Designing a minibinder for a CHRD domain-containing protein

The target is a CHRD domain-containing protein from Chitinophagaceae.

Target sequence: MRKQFQQTAFLLGITIALASCSKYSNEMTENQSRLSEKQNEFSATMPASQSSDDVIVFTQVVQLEGSQEVPAVDTDTKGIAILRVSKSKKLYSKIIIQKLADGDALRFAHVHMGARGANGPVRIGLADNASQFGINRTIQLTDAQFTLLTEGACYVNAHSNFSPGGIVRGQIR

Starting binder sequence: QNYNFSDEELKALVEIYQKINDGTIDKLDPSILNKYNDDSFKSLVKFFKDDPEAYEIFIEYVAQKSPELLEIALQ

Co-folded model of the target and the binder:
Amino acid sequence: MRKQFQQTAFLLGITIALASCSKYSNEMTENQSRLSEKQNEFSATMPASQSSDDVIVFTQVVQLEGSQEVPAVDTDTKGIAILRVSKSKKLYSKIIIQKLADGDALRFAHVHMGARGANGPVRIGLADNASQFGINRTIQLTDAQFTLLTEGACYVNAHSNFSPGGIVRGQIR
Amino acid sequence: QNYNFSDEELKALVEIYQKINDGTIDKLDPSILNKYNDDSFKSLVKFFKDDPEAYEIFIEYVAQKSPELLEIALQ
């Protein structure tokens, strides 16, 4: 409806967060139970209101750093990738970059296929421009993208004008 | 959104978040919070506010394991 409704729900989520131990335990024990009252409290803290079929089945939080690029990039730039994938193969992603050099600009963030210490092709677009960094995005994965992200050797990186091949990288597997 | 964590603070943040996601934060030694000074701890709290589920779990962890930091966290 309005931004204020979203902000109010966020603040209510904070209040519920102070009782989070029991809520978290209830989620773990009640995945097979589908009572919407508990799902209502729980869904106020999830990025999207989802049915019980759309439970999160994969999570990854990785540090993004220049030393993981191949070859390594000497930079003060660093970041975090937050990835969550649902049973219906929706990816919820947020890419946060800090200490970008003066005059540099963010361009892209991707999941690439590739083992640690190797470069590989782009497989999943996470950010297509600078405005898509620092926000939650929802991306529908293909079956191949889901399999790569949850089982395969892959990494996240961000690309910038000064480092078009990648400025910071975080290996997933 | 404009954060300035040190390398050690960022590494600690990632570990905390991973323990939240894995459901094992109650086993995390609270000395990890000693990586932060008061200002960077406020930034850590702000970081988690963008994910209400993670924030709820993180605040409960602070309240249980490092209650002296709870006043700072709730500012």

All structures and changes in binding described here are computed predictions, not laboratory measurements.

Is F47E, in the binder's third helix, likely to gain or lose affinity relative to the starting design? It is predicted to lose affinity, so the start remains the incumbent, the best design so far and the basis for the next step. F47 rests against target I80, I82 and I96, whereas the glutamate variant cannot be placed reliably. Burying a charge among these isoleucines is probably costly.

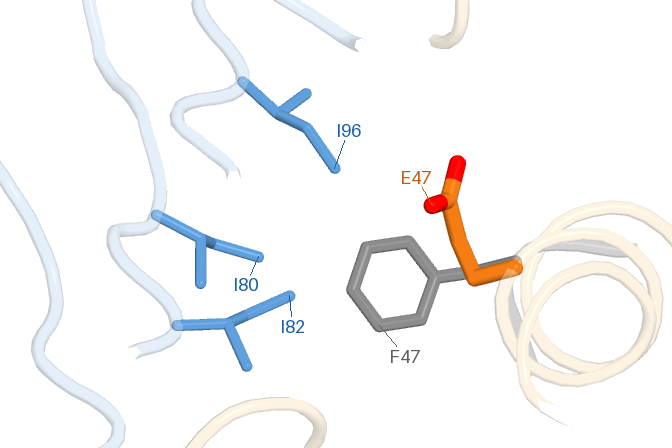
F47E beside target I80, I82 and I96, with the old side chain gray, the new one orange and target residues blue. Here and below, any dashes link polar atoms that lie close in one sampled model; only those that persist from model to model count as bonds in the text.

Does Y3T, in the binder's N-terminal loop, make a tighter or a looser binder? Looser, by prediction. Y3 lies against target I96, and with threonine no dependable pose emerges. The shorter side chain may be unable to replace the ring's broad surface.

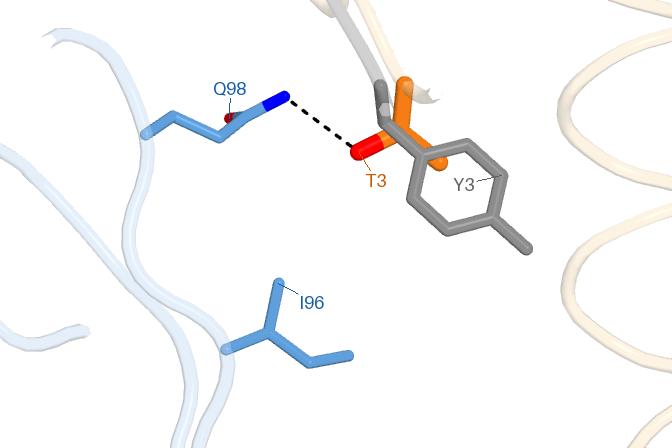
Y3T with target I96 and Q98.

How should F47M rank against the incumbent? About level in predicted binding, so it is not kept. Of the target isoleucines that the ring touches, methionine retains only I82. The pose shifts, bringing binder F5 against target Q98 and binder D50 against target N136. A flexible nonpolar side chain seems an adequate substitute, perhaps helped by these additions.

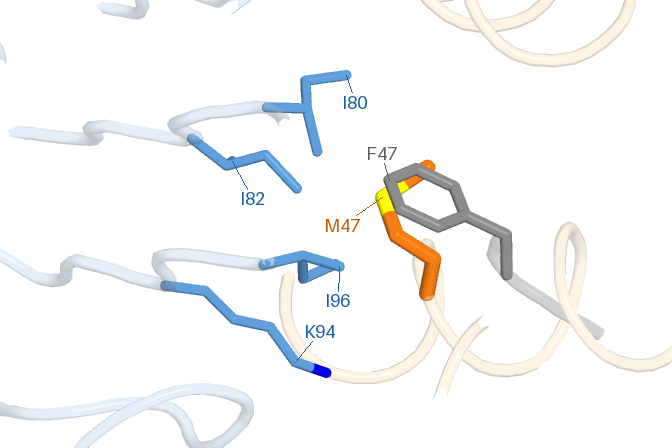
F47M with target I80, I82, K94 and I96.

Which binds more tightly, the incumbent or a variant with L13I in the first helix? Neither; they look equivalent in the prediction, and leucine stays. Both isomers touch target I80, although binder V14 leaves target Q63 as the pose adjusts. This position appears to tolerate a change in branching.

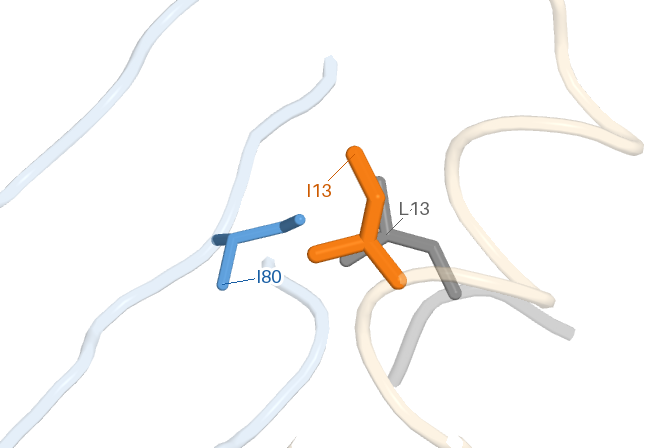
L13I with target I80.

Is P52H, in the binder's fourth helix, likely to raise or lower affinity? Predicted affinity holds, and the incumbent stands. Neither residue touches the target consistently. In the shifted pose, binder D50 gains a hydrogen bond to the backbone of target N136, while binder D7 trades its salt bridge with target K78 for simple packing and other first-helix contacts lapse. These changes may offset each other.

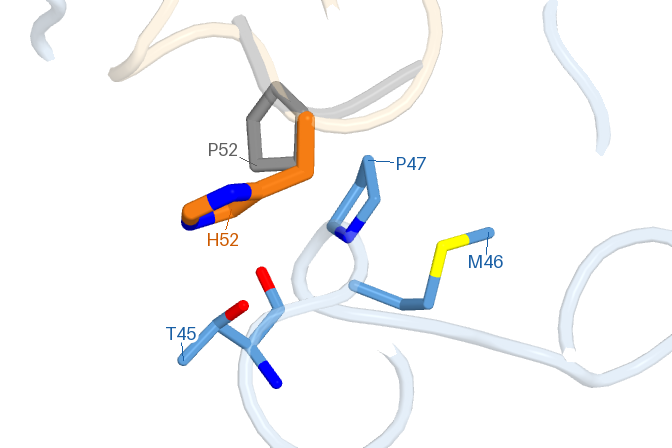
P52H with target T45, M46 and P47.

Is the F47H variant tighter or looser than the incumbent? It is predicted to be far looser. The fit against target I80, I82 and I96 gives way to an uncertain placement. Since histidine has a ring and methionine does not, nonpolar character seems to matter more here than aromaticity.

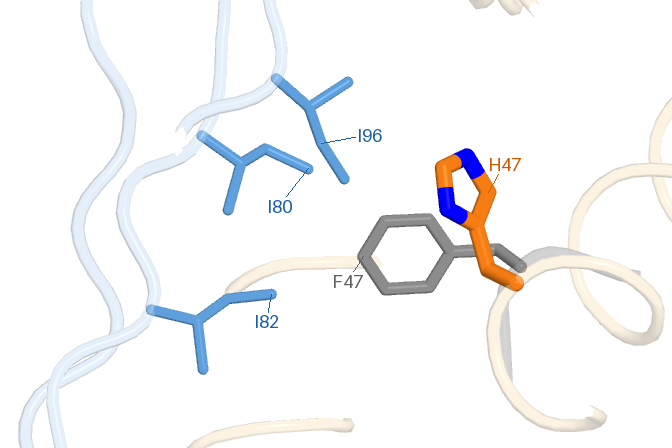
F47H with target I80, I82 and I96.

Where does I20M, in the binder's first helix, rank? Level with the incumbent in computed binding, and it is set aside. I20 has no lasting target contact, while methionine meets target F42. The binder sits in a different pose, however, so this is not simply an addition to the existing interface.

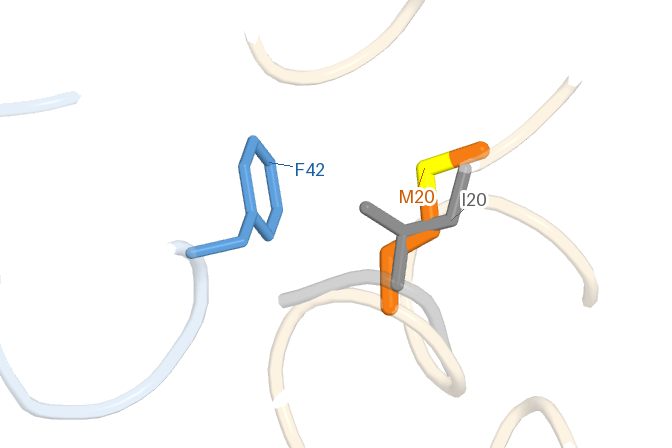
I20M with target F42.

Which holds the target more tightly, the D50V variant or the incumbent? The incumbent is expected to. D50, in the loop after the binder's third helix, forms a salt bridge with target K94, and the valine variant has no trustworthy pose. Removing the lysine's charged partner is a plausible cause.

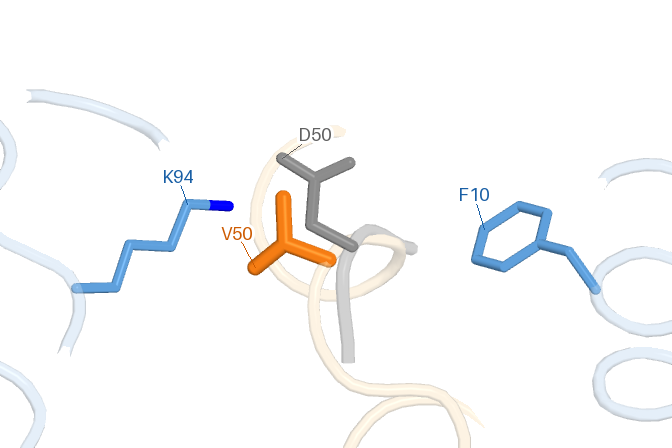
D50V with target F10 and K94.

Does Q1S, at the binder's N-terminus, gain or lose affinity? Likely neither, according to the prediction, and glutamine stays. Q1 only grazes target G134, and serine finds no regular partner, though a shift brings binder F5 against target Q98. In this design there seems little to lose at the tip.

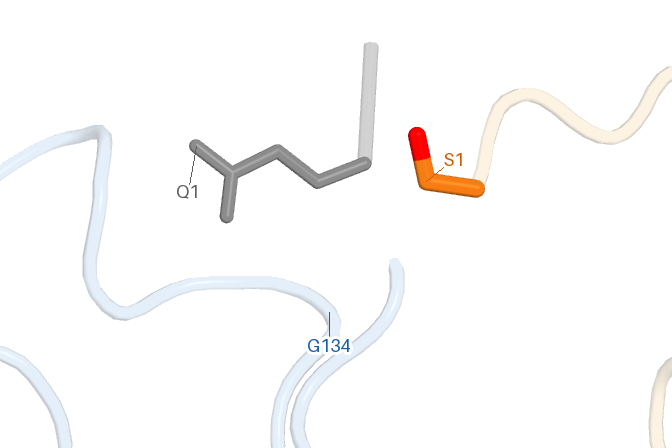
Q1S with target G134.

Does L10I, in the binder's first helix, tighten or loosen binding? It loosens modelled binding. L10 nestles against target K78 and I80, but the isoleucine variant has no well-defined placement. Branching nearer the backbone may spoil the fit here, even though binder position 13 accepts the same substitution.

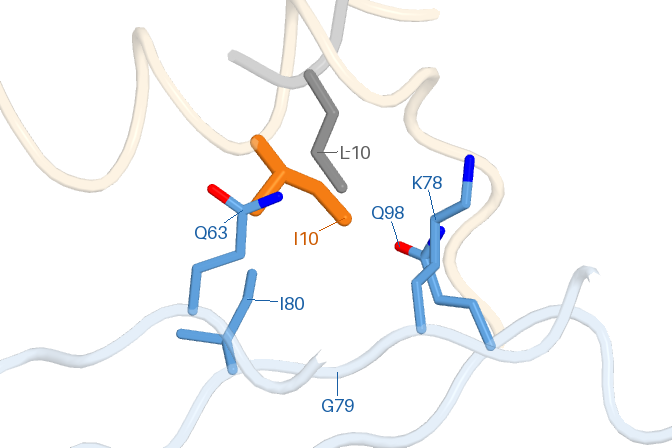
L10I with target Q63, K78, G79, I80 and Q98.

How should Y3F rank against the incumbent? Above it in predicted binding, so this variant becomes the incumbent. Tyrosine leans on target I96, whereas phenylalanine only brushes target Q98 in a shifted pose. The contacts do not explain the gain. Together with Y3T, the result suggests that the ring is useful and the hydroxyl dispensable.

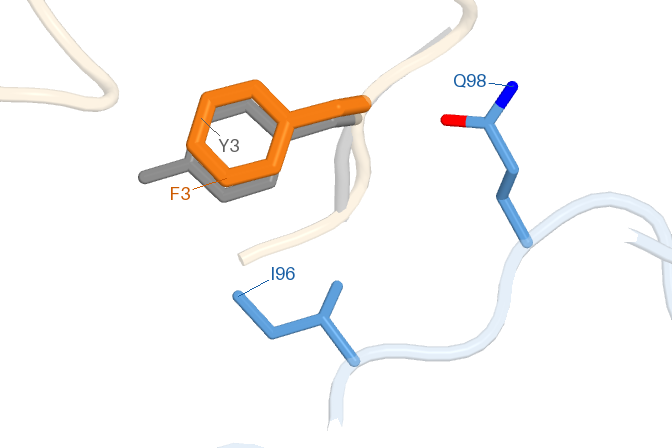
Y3F with target I96 and Q98.

Which binds more tightly, this incumbent or a variant adding A63K in the fourth helix? The A63K variant, by prediction, and it is carried forward. Neither alanine nor lysine steadily contacts the target, so the effect is presumably indirect. As the pose moves, hydrogen bonds form from binder N4 to target K99 and from binder D22 to target T59, while binder V14 parts from target I80.

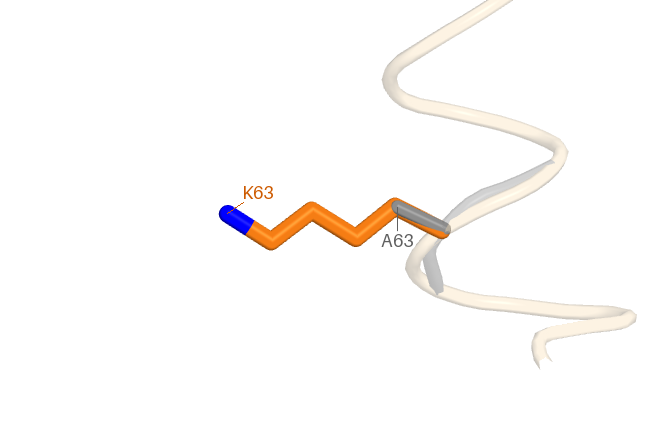
A63K, with no target residue near enough to draw.

Are L10F and V14A, made together in the binder's first helix, likely to gain or lose affinity? The pair is predicted to lose affinity and is dropped. F10 keeps leucine's contacts with target K78 and I80, gives up Q63, and reaches G79, I96 and Q98. A14 touches target Q63 and I80, where valine touches V61 and Q63. Elsewhere the binder gains a salt bridge to target K99, but its L13 leaves target I80. The bulky ring may displace the helix, although this step cannot separate the substitutions.

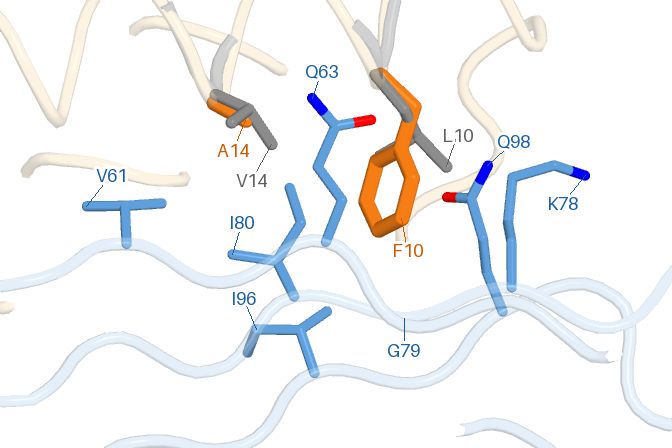
L10F and V14A with target V61, Q63, K78, G79, I80, I96 and Q98.

Is a binder with V14S and N21E, in the same helix, tighter or looser? Far looser in the prediction. S14 exchanges valine's packing against target V61 and Q63 for a hydrogen bond to Q63. E21 still touches target T59 and replaces asparagine's hydrogen bond to target R84 with a salt bridge. Binder L13 again leaves target I80, and hydrogen bonds to target K99 and T59 disappear. The new polar pairings may not repay the cost of shedding water, but neither substitution can be blamed alone.

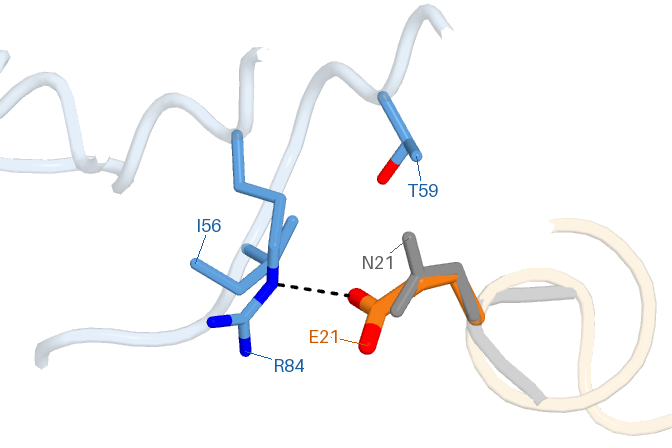
N21E with target I56, T59 and R84.

Where does a variant with N2E in the N-terminal loop and V14A rank? Far above the incumbent in predicted binding, and both substitutions are kept. Binder position 2 has no stable target contact before or after, while A14 keeps target Q63 and releases V61. In the shifted pose, binder Q1 lies against target I96 and hydrogen-bonds to the backbone of target I97, and binder F3 meets target K94. The salt bridge to target K78 and hydrogen bonds to K99 and T59 are lost. Better seating of the N-terminal loop may explain the gain, though neither substitution is tested alone.

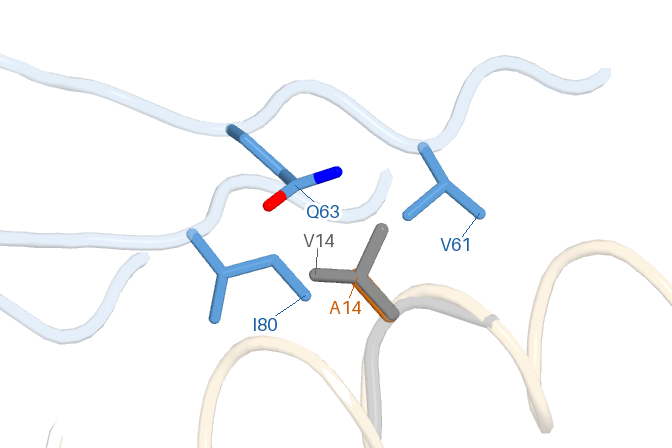
V14A with target V61, Q63 and I80.

The best design overall carries N2E, Y3F, V14A and A63K, and is predicted to bind far better than the start.

Final binder sequence: QEFNFSDEELKALAEIYQKINDGTIDKLDPSILNKYNDDSFKSLVKFFKDDPEAYEIFIEYVKQKSPELLEIALQ

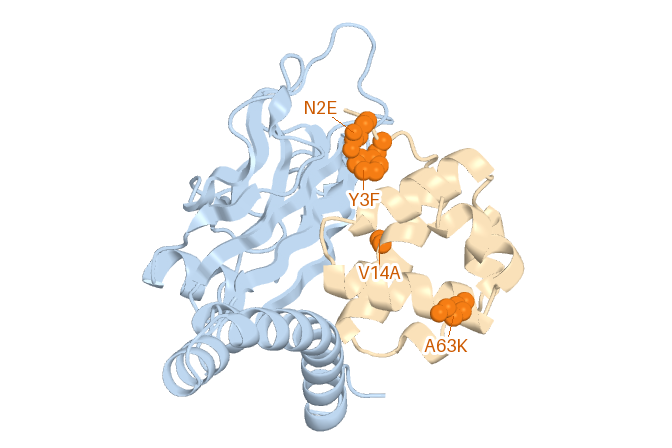
The whole final complex, with the target pale blue, the binder pale orange and side chains that differ from the start as orange spheres.

What does this target want from a binder? The predictions favor nonpolar cover for the target strands bearing V61, I80, I82 and I96, supplied by binder F3, F5, L10, L13, Y17 and F47. They prefer phenylalanine at position 3 and leucine at 10, and accept leucine or isoleucine at 13 and phenylalanine or methionine at 47. Alanine at 14 is favored in company with E2, and lysine at 63 helps without steadily touching the target.

Polar contacts surround this patch in the final model. Binder D7, D50 and D51 form salt bridges with target K99, K94 and R84, respectively, and the N-terminal loop hydrogen-bonds to target I97 and Q98. Of those aspartates only D50 is tested, and the result favors keeping it. The predictions disfavor glutamate or histidine at binder position 47, threonine at 3, isoleucine at 10 and valine at 50, as well as L10F paired with V14A and V14S paired with N21E.